Nanobody substitutions against a Physalacriaceae PB1 domain-containing protein

The target is a PB1 domain-containing protein from Physalacriaceae.

Target sequence: MSTDTDTTATSTSTTDAPKPKYIIAFKGVKRVFLQWPDVADYDALFITLNQHFPEIKPEYKDSYAIQTNDLDICGGIYVDIPRELWGNMGAQISRIRIMDKRESFFVVVLLGLKFYQILMNIEY

Starting nanobody, numbered sequentially along the chain: QVQLVESGGGLVQAGGSLRLSCAASGSISSIIGMGWYRQAPGKQRELVAAIYHSGITNYADSVKGRFTISRDNAKNTVYLQMNSLKPGDTAVYYCNLKLLRGGLRAEYWGQGTQVTVSS

Folding the sequences together gives this model.
């Protein structure tokens, strides 16, 4: 009998759980930890993302999709998180991918031009 | 329960300065952002300045270089120093508080304080 009286005093607060939450954000191969309170506002997210990914300009945030696969309903597939849902859904996930919508479009256009060029050569 | 008390508004001549204050009281949990929005008659409410949990700030382009937002975390109070005021800054200024409560985002607004800039 010796040591048992301290546990109730130190951990019984039922106010906000102060445990820090991190989200891994990535674009391509680069990954960074973000603290959830720092990015829980959608505008703060993009200002913070710009500090780590300089190509992500906050004034062009609509050119990017924020995606996650970290919910069971995603089925392992990355799904867009709309701006309106960020504050609630971000609280439930630990991983986001930043997709540049313009890069996806640009790659498709370049592949299409390459196939067209090949077809023109073959036809001759 | 959360209350926001704004102060520091009023009438000022163009080129003058005002300092707004907003104190949050009540059940304050994890604050993720505080700031000001403004609304002129017949216009939509627009962001003026915000300061976020990390200390990162966000300003409307129309006020950059003239307005400065700051905070006192011990008092849950945010300040807006407004310099070089123009008649176009005339509006009701509303304090805004965003916080996490049980992991969910909640948002609160003050009643507003009138700022009038005379030419």
């Amino acid at each position: 009998m010796s040591t048992d009286t301290d546990t109730t005093a130190t951990s019984t607060s039922t106010t906000d759980a102060p445990k820090p939450k991190y989200i891994i954000a990535f674009k391509g191969v680069k990954r960074v930890f973000l603290q959830w309170p720092d990015v829980a506002d959608y505008d703060a997210l993009f200002i913070t993302l710009n500090q780590h990914f300089p190509e992500i300009k906050p004034e062009y945030k609509d050119s990017y999709a924020i995606q996650t696969n970290d919910l069971d309903i995603c089925g392992g597939i990355y799904v867009d998180i709309p701006r309106e849902l960020w504050g609630n859904m971000g609280a439930q996930i630990s991983r986001i991918r930043i997709m540049d919508k313009r890069e996806s479009f640009f790659v498709v256009v370049l592949l299409g031009l390459k196939f067209y060029q090949i077809l023109m050569n073959i036809e001759y | 329960q959360v209350q926001l008390v704004e102060s520091g508004g009023g009438l000022v001549q163009a080129g003058g300065s005002l300092r707004l204050s907003c104190a949050a009281s009540g059940s304050i949990s994890s604050i993720i952002g505080m700031g000001w929005y403004r609304q002129a008659p017949g216009k939509q409410r627009e962001l003026v300045a915000a300061i976020y949990h990390s200390g990162i700030t966000n300003y409307a382009d129309s006020v950059k270089g003239r307005f400065t937002i700051s905070r006192d975390n011990a008092k849950n109070t945010v300040y807006l120093q407004m310099n070089s005021l123009k008649p176009g800054d005339t509006a009701v200024y509303y304090c805004n508080l965003k916080l996490l409560r049980g992991g969910l985002r909640a948002e609160y607004w003050g009643q507003g304080t009138q700022v009038t800039v005379s030419s």

All structures and outcomes here come from computation, and none from measurement at the bench.

The first step is L104R in the nanobody's CDR3, and it is predicted to be neutral. L104 rests against the target's N88, while arginine only grazes that residue. Weakening this contact has little apparent cost, which suggests it contributes little and that a positive charge finds nothing useful here. The starting design remains the running best.

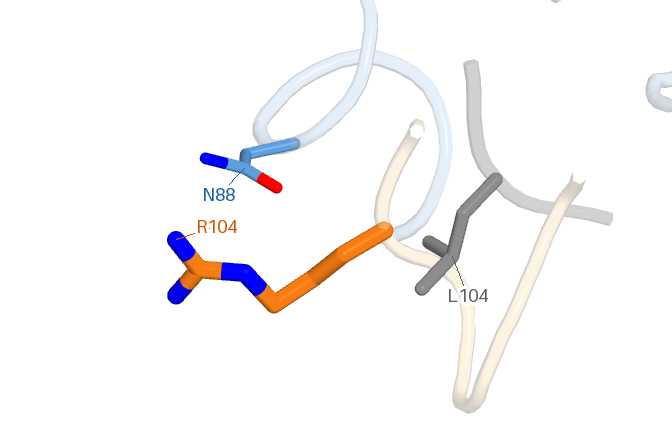
L104R beside target N88, with the old side chain in gray, the new one in orange and the target's residues in blue. Dashes in these pictures mark polar contacts in a single prediction; only those that persist from model to model count as bonds in the text.

Step 2 combines L100G, L104I and R105K, all in CDR3, and the set is predicted to be deleterious. L100 lightly touches target W36 and A40, and glycine, with no side chain, keeps no lasting contact. I104 only skims N88. R105 brushes target A40, D41, G87 and N88, whereas K105 makes a backbone hydrogen bond to N88. Elsewhere, the binder's I32 gains contact with target D41. The lost leucine bulk and a floppier loop may outweigh those gains, but the three effects cannot be separated, and the set is dropped.

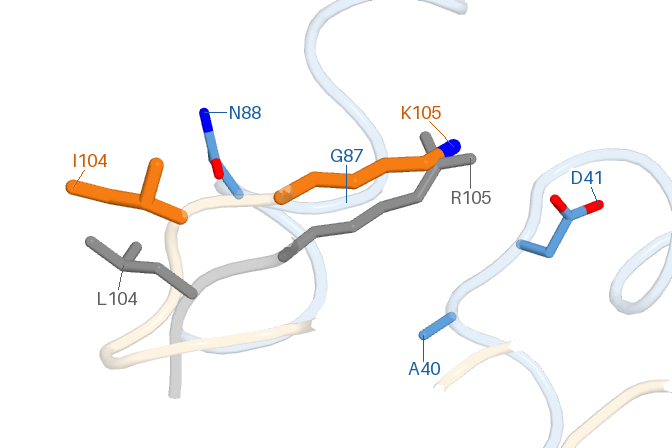
R105K and L104I, with target A40, D41, G87 and N88.

H53M, in CDR2, is step 3, and the prediction is strongly deleterious. H53 lies against target P37 and hydrogen bonds to D38. With methionine, the complex has no reliable modelled arrangement. Histidine offers both a flat ring to set against proline and a polar nitrogen to pair with aspartate. Methionine has neither, which probably explains the loss. H53 stays.

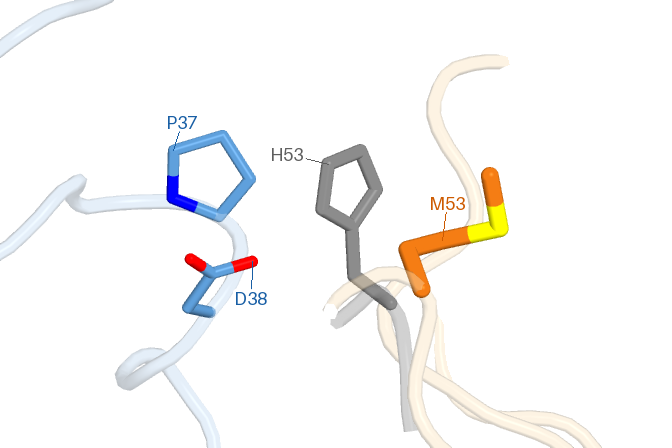
H53M, with target P37 and D38.

Step 4 tries L100N alone, with a strongly deleterious predicted effect. The leucine makes only glancing contact with target W36 and A40, yet the asparagine variant cannot be placed on the target with any certainty. Such light contacts do not account for so large an effect. A polar amide may be a poor neighbour for these nonpolar residues, or leucine may help shape CDR3. L100 is retained.

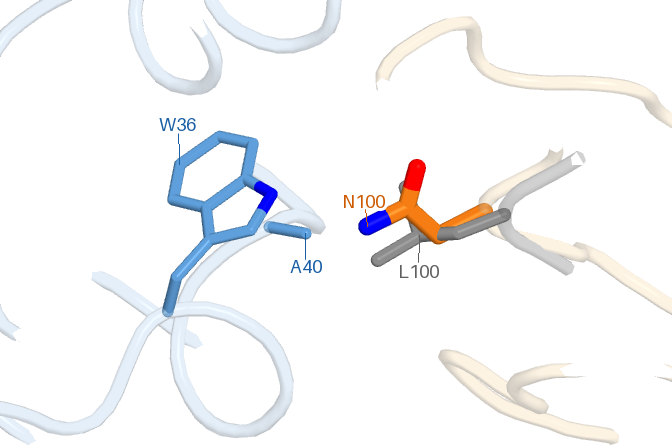
L100N laid onto the earlier design's pose, with target W36 and A40.

In step 5, I32L in CDR1, I56R in CDR2 and G102P in CDR3 are together predicted to be strongly deleterious. In the running best, I32 sits on target A40, I56 lies against I47 and T48 on a target helix, and G102 has no persistent contact. The variant has no dependable binding geometry. Arginine brings a charge to a largely nonpolar contact, proline restricts the loop backbone, and leucine changes the shape presented to A40. Any of these could be responsible, and none is kept.

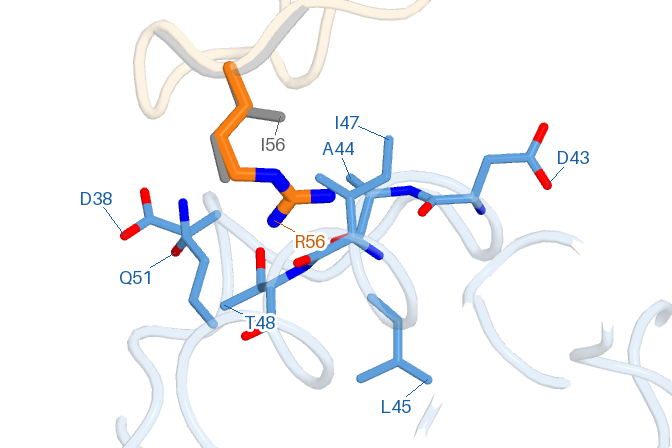
I56R laid onto the earlier design's pose, with target D38, D43, A44, L45, I47, T48 and Q51.

Step 6 makes Y52R and S54V in CDR2 along with R101K in CDR3, and this too is predicted to be strongly deleterious. Y52 covers target D41 and A44, S54 sits against D38, and R101 has no regular partner on the target. After the substitutions, the way the proteins meet is uncertain. The set removes an aromatic ring and puts a branched, greasy side chain beside an aspartate. Both are plausible liabilities, though this step cannot tell them apart. The running best is unchanged.

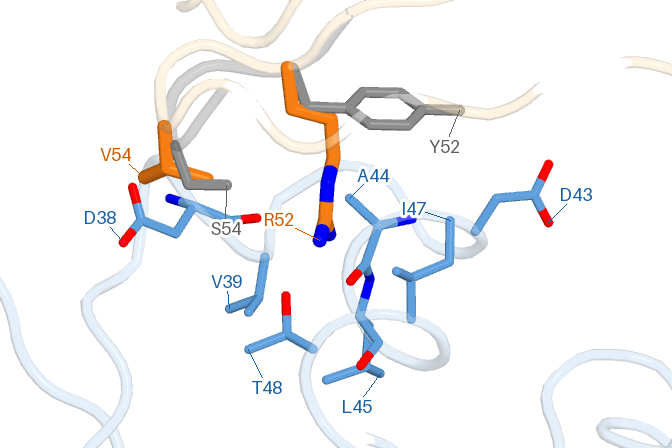
Y52R and S54V laid onto the earlier design's pose, with target D38, V39, D43, A44, L45, I47 and T48.

For step 7, I56M on its own, the predicted effect is strongly deleterious. The isoleucine's contact with target I47 and T48 gives way to a complex with no well-defined orientation. Methionine is also hydrophobic, so hydrophobicity alone seems insufficient. The compact, branched shape of isoleucine probably fits this helix surface better than a long, flexible chain. I56 stays.

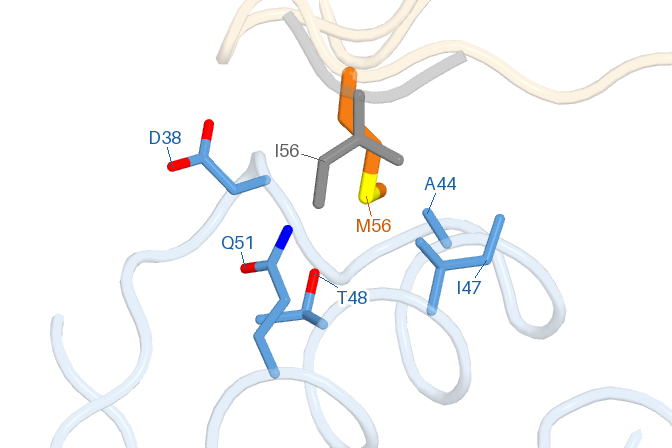
I56M, with target D38, A44, I47, T48 and Q51.

Step 8 reverses a charge in CDR3 with K98E, which is predicted to be beneficial. K98 forms a salt bridge with D41, a loop residue of the target. E98 lies against the same aspartate, bringing two negative charges together, so the local chemistry does not explain the gain. Elsewhere, the binder's L100 now packs against target P37, and G103 gains a backbone hydrogen bond to W36. A better seating of CDR3 may more than offset the repulsion. The K98E design becomes the running best.

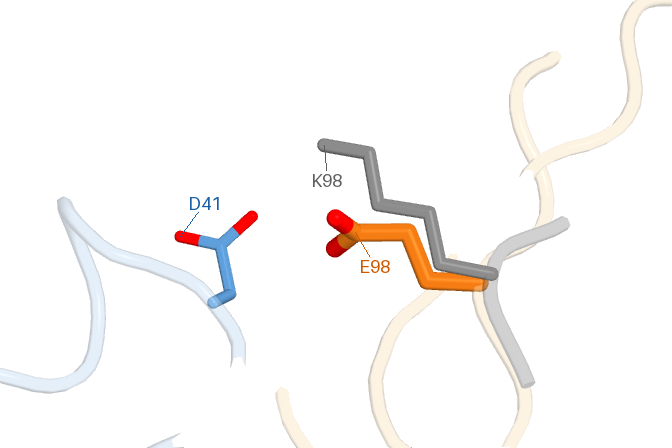
K98E, with target D41.

R105T follows as step 9 and is predicted to be strongly deleterious. In the new running best, R105 lies against target G87, but with threonine no trustworthy complex emerges. Glycine has no side chain, so a partner must come close to the target's backbone to touch it. Threonine, short and branched, may do this poorly or may disturb the loop's conformation. It is not kept.

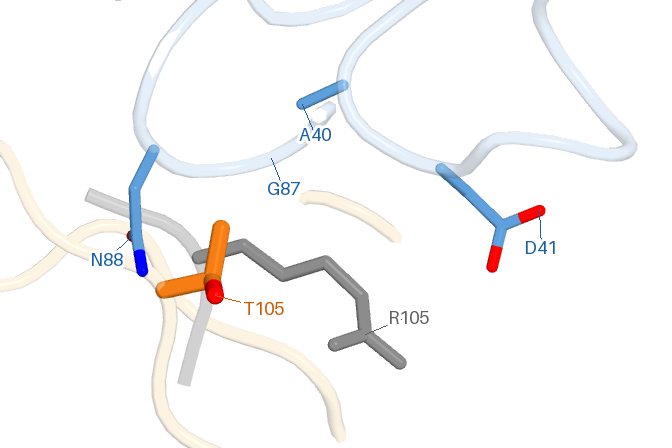
R105T, with target A40, D41, G87 and N88.

Step 10 tests R105H at the same position, and the prediction is deleterious, though less so than for threonine. Histidine keeps the contact with target G87 and adds a backbone hydrogen bond to N88. However, the bond between the binder's G103 and target W36 disappears. The loop seems to trade one anchor for a less useful one, so a new hydrogen bond has to be weighed against what is lost elsewhere. R105 remains in the running best.

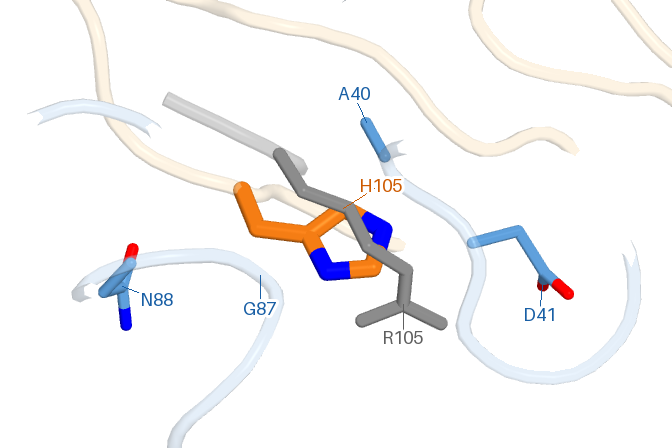
R105H, with target A40, D41, G87 and N88.

Step 11 is G103F in CDR3, with a deleterious predicted effect. The backbone hydrogen bond to target W36 survives, and the new ring adds contacts with K21, W36 and A91. These contacts do not explain the decline. One possibility is that the loop needs glycine's backbone freedom and accommodates phenylalanine only with strain. G103 is retained.

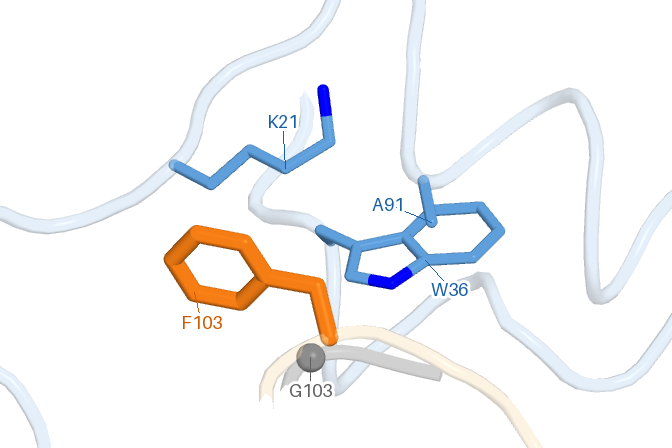
G103F, with target K21, W36 and A91.

Step 12 joins N58V in CDR2 with E98I and L104M in CDR3, a combination predicted to be strongly deleterious. Beforehand, N58 touches target I47, E98 touches D41 and L104 touches N88. Afterwards, the nanobody has no convincing placement. Isoleucine at 98 would offer no polar partner to the charged D41, but the other two substitutions could matter as well. All three are discarded.

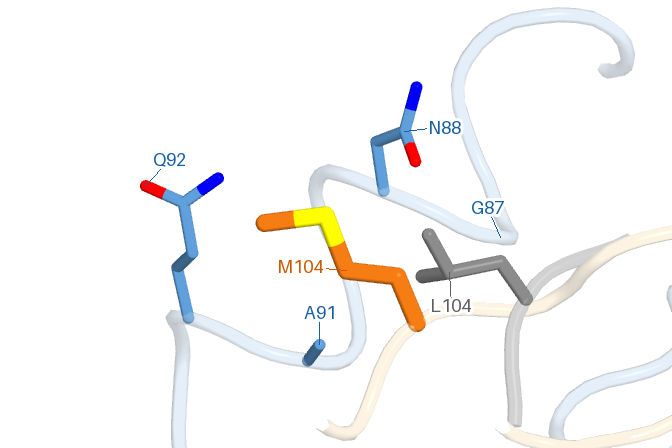
L104M, with target G87, N88, A91 and Q92.

Y52R returns by itself in step 13 and is predicted to be strongly deleterious. The tyrosine's contacts with target D41 and A44 are replaced by an unresolved binding mode, so this substitution is damaging even without its partners from step 6. Arginine might seem a natural match for an acidic patch, but the site appears to favor a broad, rigid ring that can also cover the small alanine. Y52 stays.

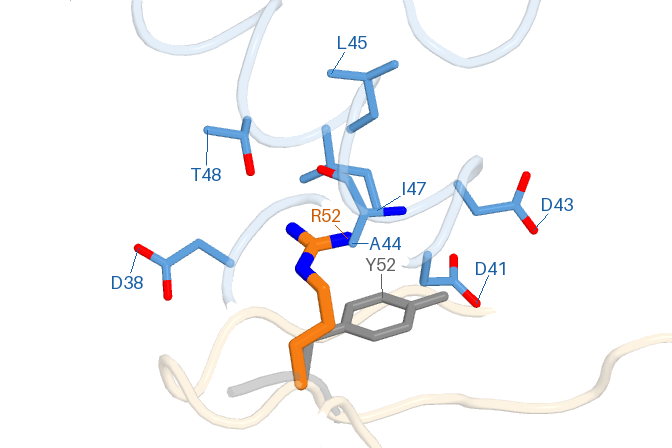
Y52R laid onto the earlier design's pose, with target D38, D41, D43, A44, L45, I47 and T48.

The prediction for step 14, L100W, is strongly deleterious. L100 now nestles against target W36 and P37, and the tryptophan variant fails to settle into a clear complex. The indole ring may simply be too large. Taken with the asparagine result and the glycine-containing set, this suggests that position 100 suits a medium-sized nonpolar side chain. Leucine is kept.

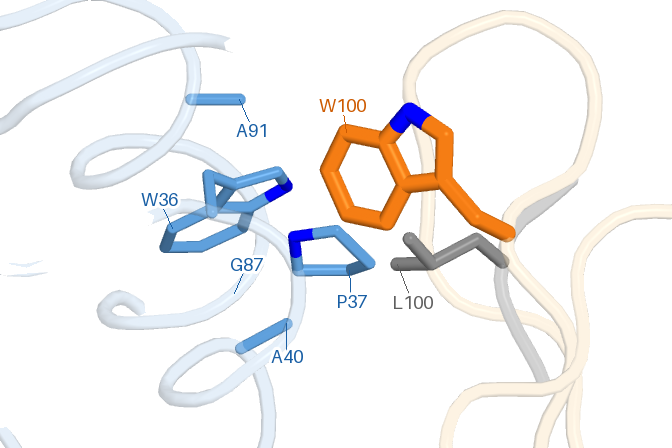
L100W, with target W36, P37, A40, G87 and A91.

Step 15 brings together Y52I and I56D in CDR2 and L104Y in CDR3, and is predicted to be strongly deleterious. In the running best, Y52 contacts target D41 and A44, I56 contacts I47, and L104 contacts N88. The variant yields no credible docked structure. Losing the ring at 52 and putting a carboxylate against I47 would both fit the earlier results, although neither is isolated here. The K98E design remains the running best.

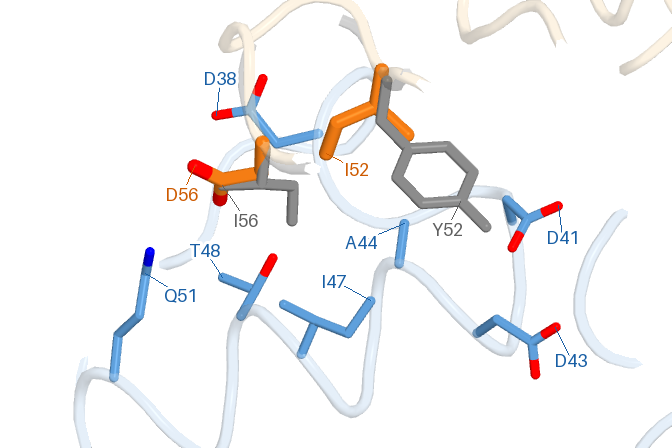
Y52I and I56D laid onto the earlier design's pose, with target D38, D41, D43, A44, I47, T48 and Q51.

Step 16 moves to CDR1 with S30E, which is predicted to be beneficial. Serine makes no consistent contact with the target, whereas the longer glutamate reaches P37 and rests against it. No salt bridge appears, so the gain more likely comes from reach than from charge. The substitution extends the interface from a previously unused position and joins K98E in the running best.

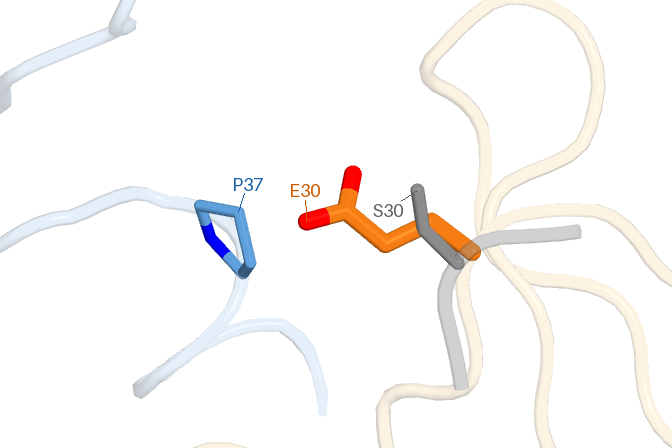
S30E, with target P37.

Step 17 combines I32Y in CDR1 with E98K and R105P in CDR3, and the set is predicted to be beneficial. I32 touches target P37 and A40, and the larger tyrosine keeps both while extending to D41. Restoring K98 replaces the like-charge pairing with a salt bridge to D41. P105 keeps the contact with target G87, although the backbone hydrogen bond that R105 makes to it in the running best is gone. Wider coverage, matched charges and a stiffer loop could each help, but none can be credited alone. Proline's presence does show that a positive charge at 105 is dispensable in this setting. All three substitutions are carried forward.

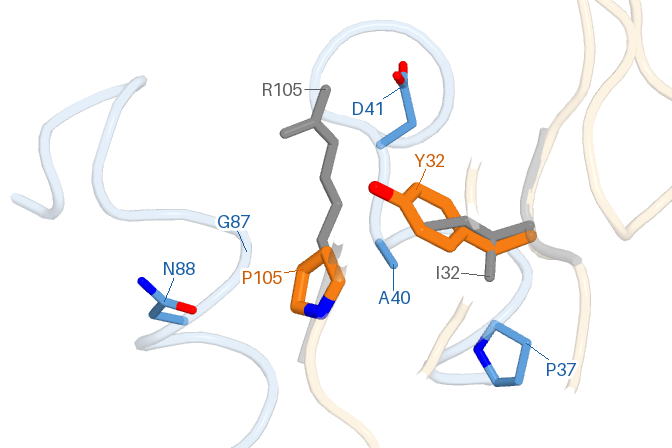
I32Y and R105P, with target P37, A40, D41, G87 and N88.

The step 17 design is the overall best. It is predicted to be far better than the start, and its modelled interface is confident. Because position 98 has returned to lysine, its net substitutions are S30E, I32Y and R105P.

Final nanobody: QVQLVESGGGLVQAGGSLRLSCAASGSISEIYGMGWYRQAPGKQRELVAAIYHSGITNYADSVKGRFTISRDNAKNTVYLQMNSLKPGDTAVYYCNLKLLRGGLPAEYWGQGTQVTVSS

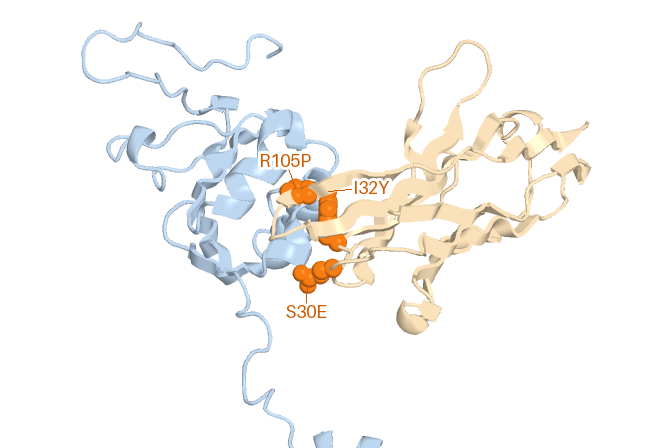
The whole final complex, with the target in pale blue, the binder in pale orange and the side chains that differ from the start as orange spheres.

The predictions favor a binder that closely covers the target from W36 to I47, with a further contact at G87. In CDR2, that means keeping the aromatic Y52 over target D41 and A44, H53 against P37 with its hydrogen bond to D38, and the branched I56 against A44 and I47. A single substitution at each of these three positions is strongly deleterious in the models. The small, polar S54 and N58 touch target D38 and I47 respectively, but neither is tested alone.

In CDR1, the predictions favor a side chain at 30 long enough to reach target P37, and the best design has a tyrosine at 32 spanning P37, A40 and D41. In CDR3, they favor the medium-sized L100 against P37 and a glycine at 103, whose backbone bonds to W36. Proline or arginine at 105 can rest on G87, while 104 looks less important. Lysine at 98 pairs with D41 in the best design, but glutamate is preferred in the starting background, so that choice seems to depend on the surrounding residues.

The models argue against arginine at 52, methionine at 53 or 56, asparagine or tryptophan at 100, phenylalanine at 103, and threonine or histidine at 105. Across this surface, they appear to favor a close fit of shape over added bulk or simple charge matching.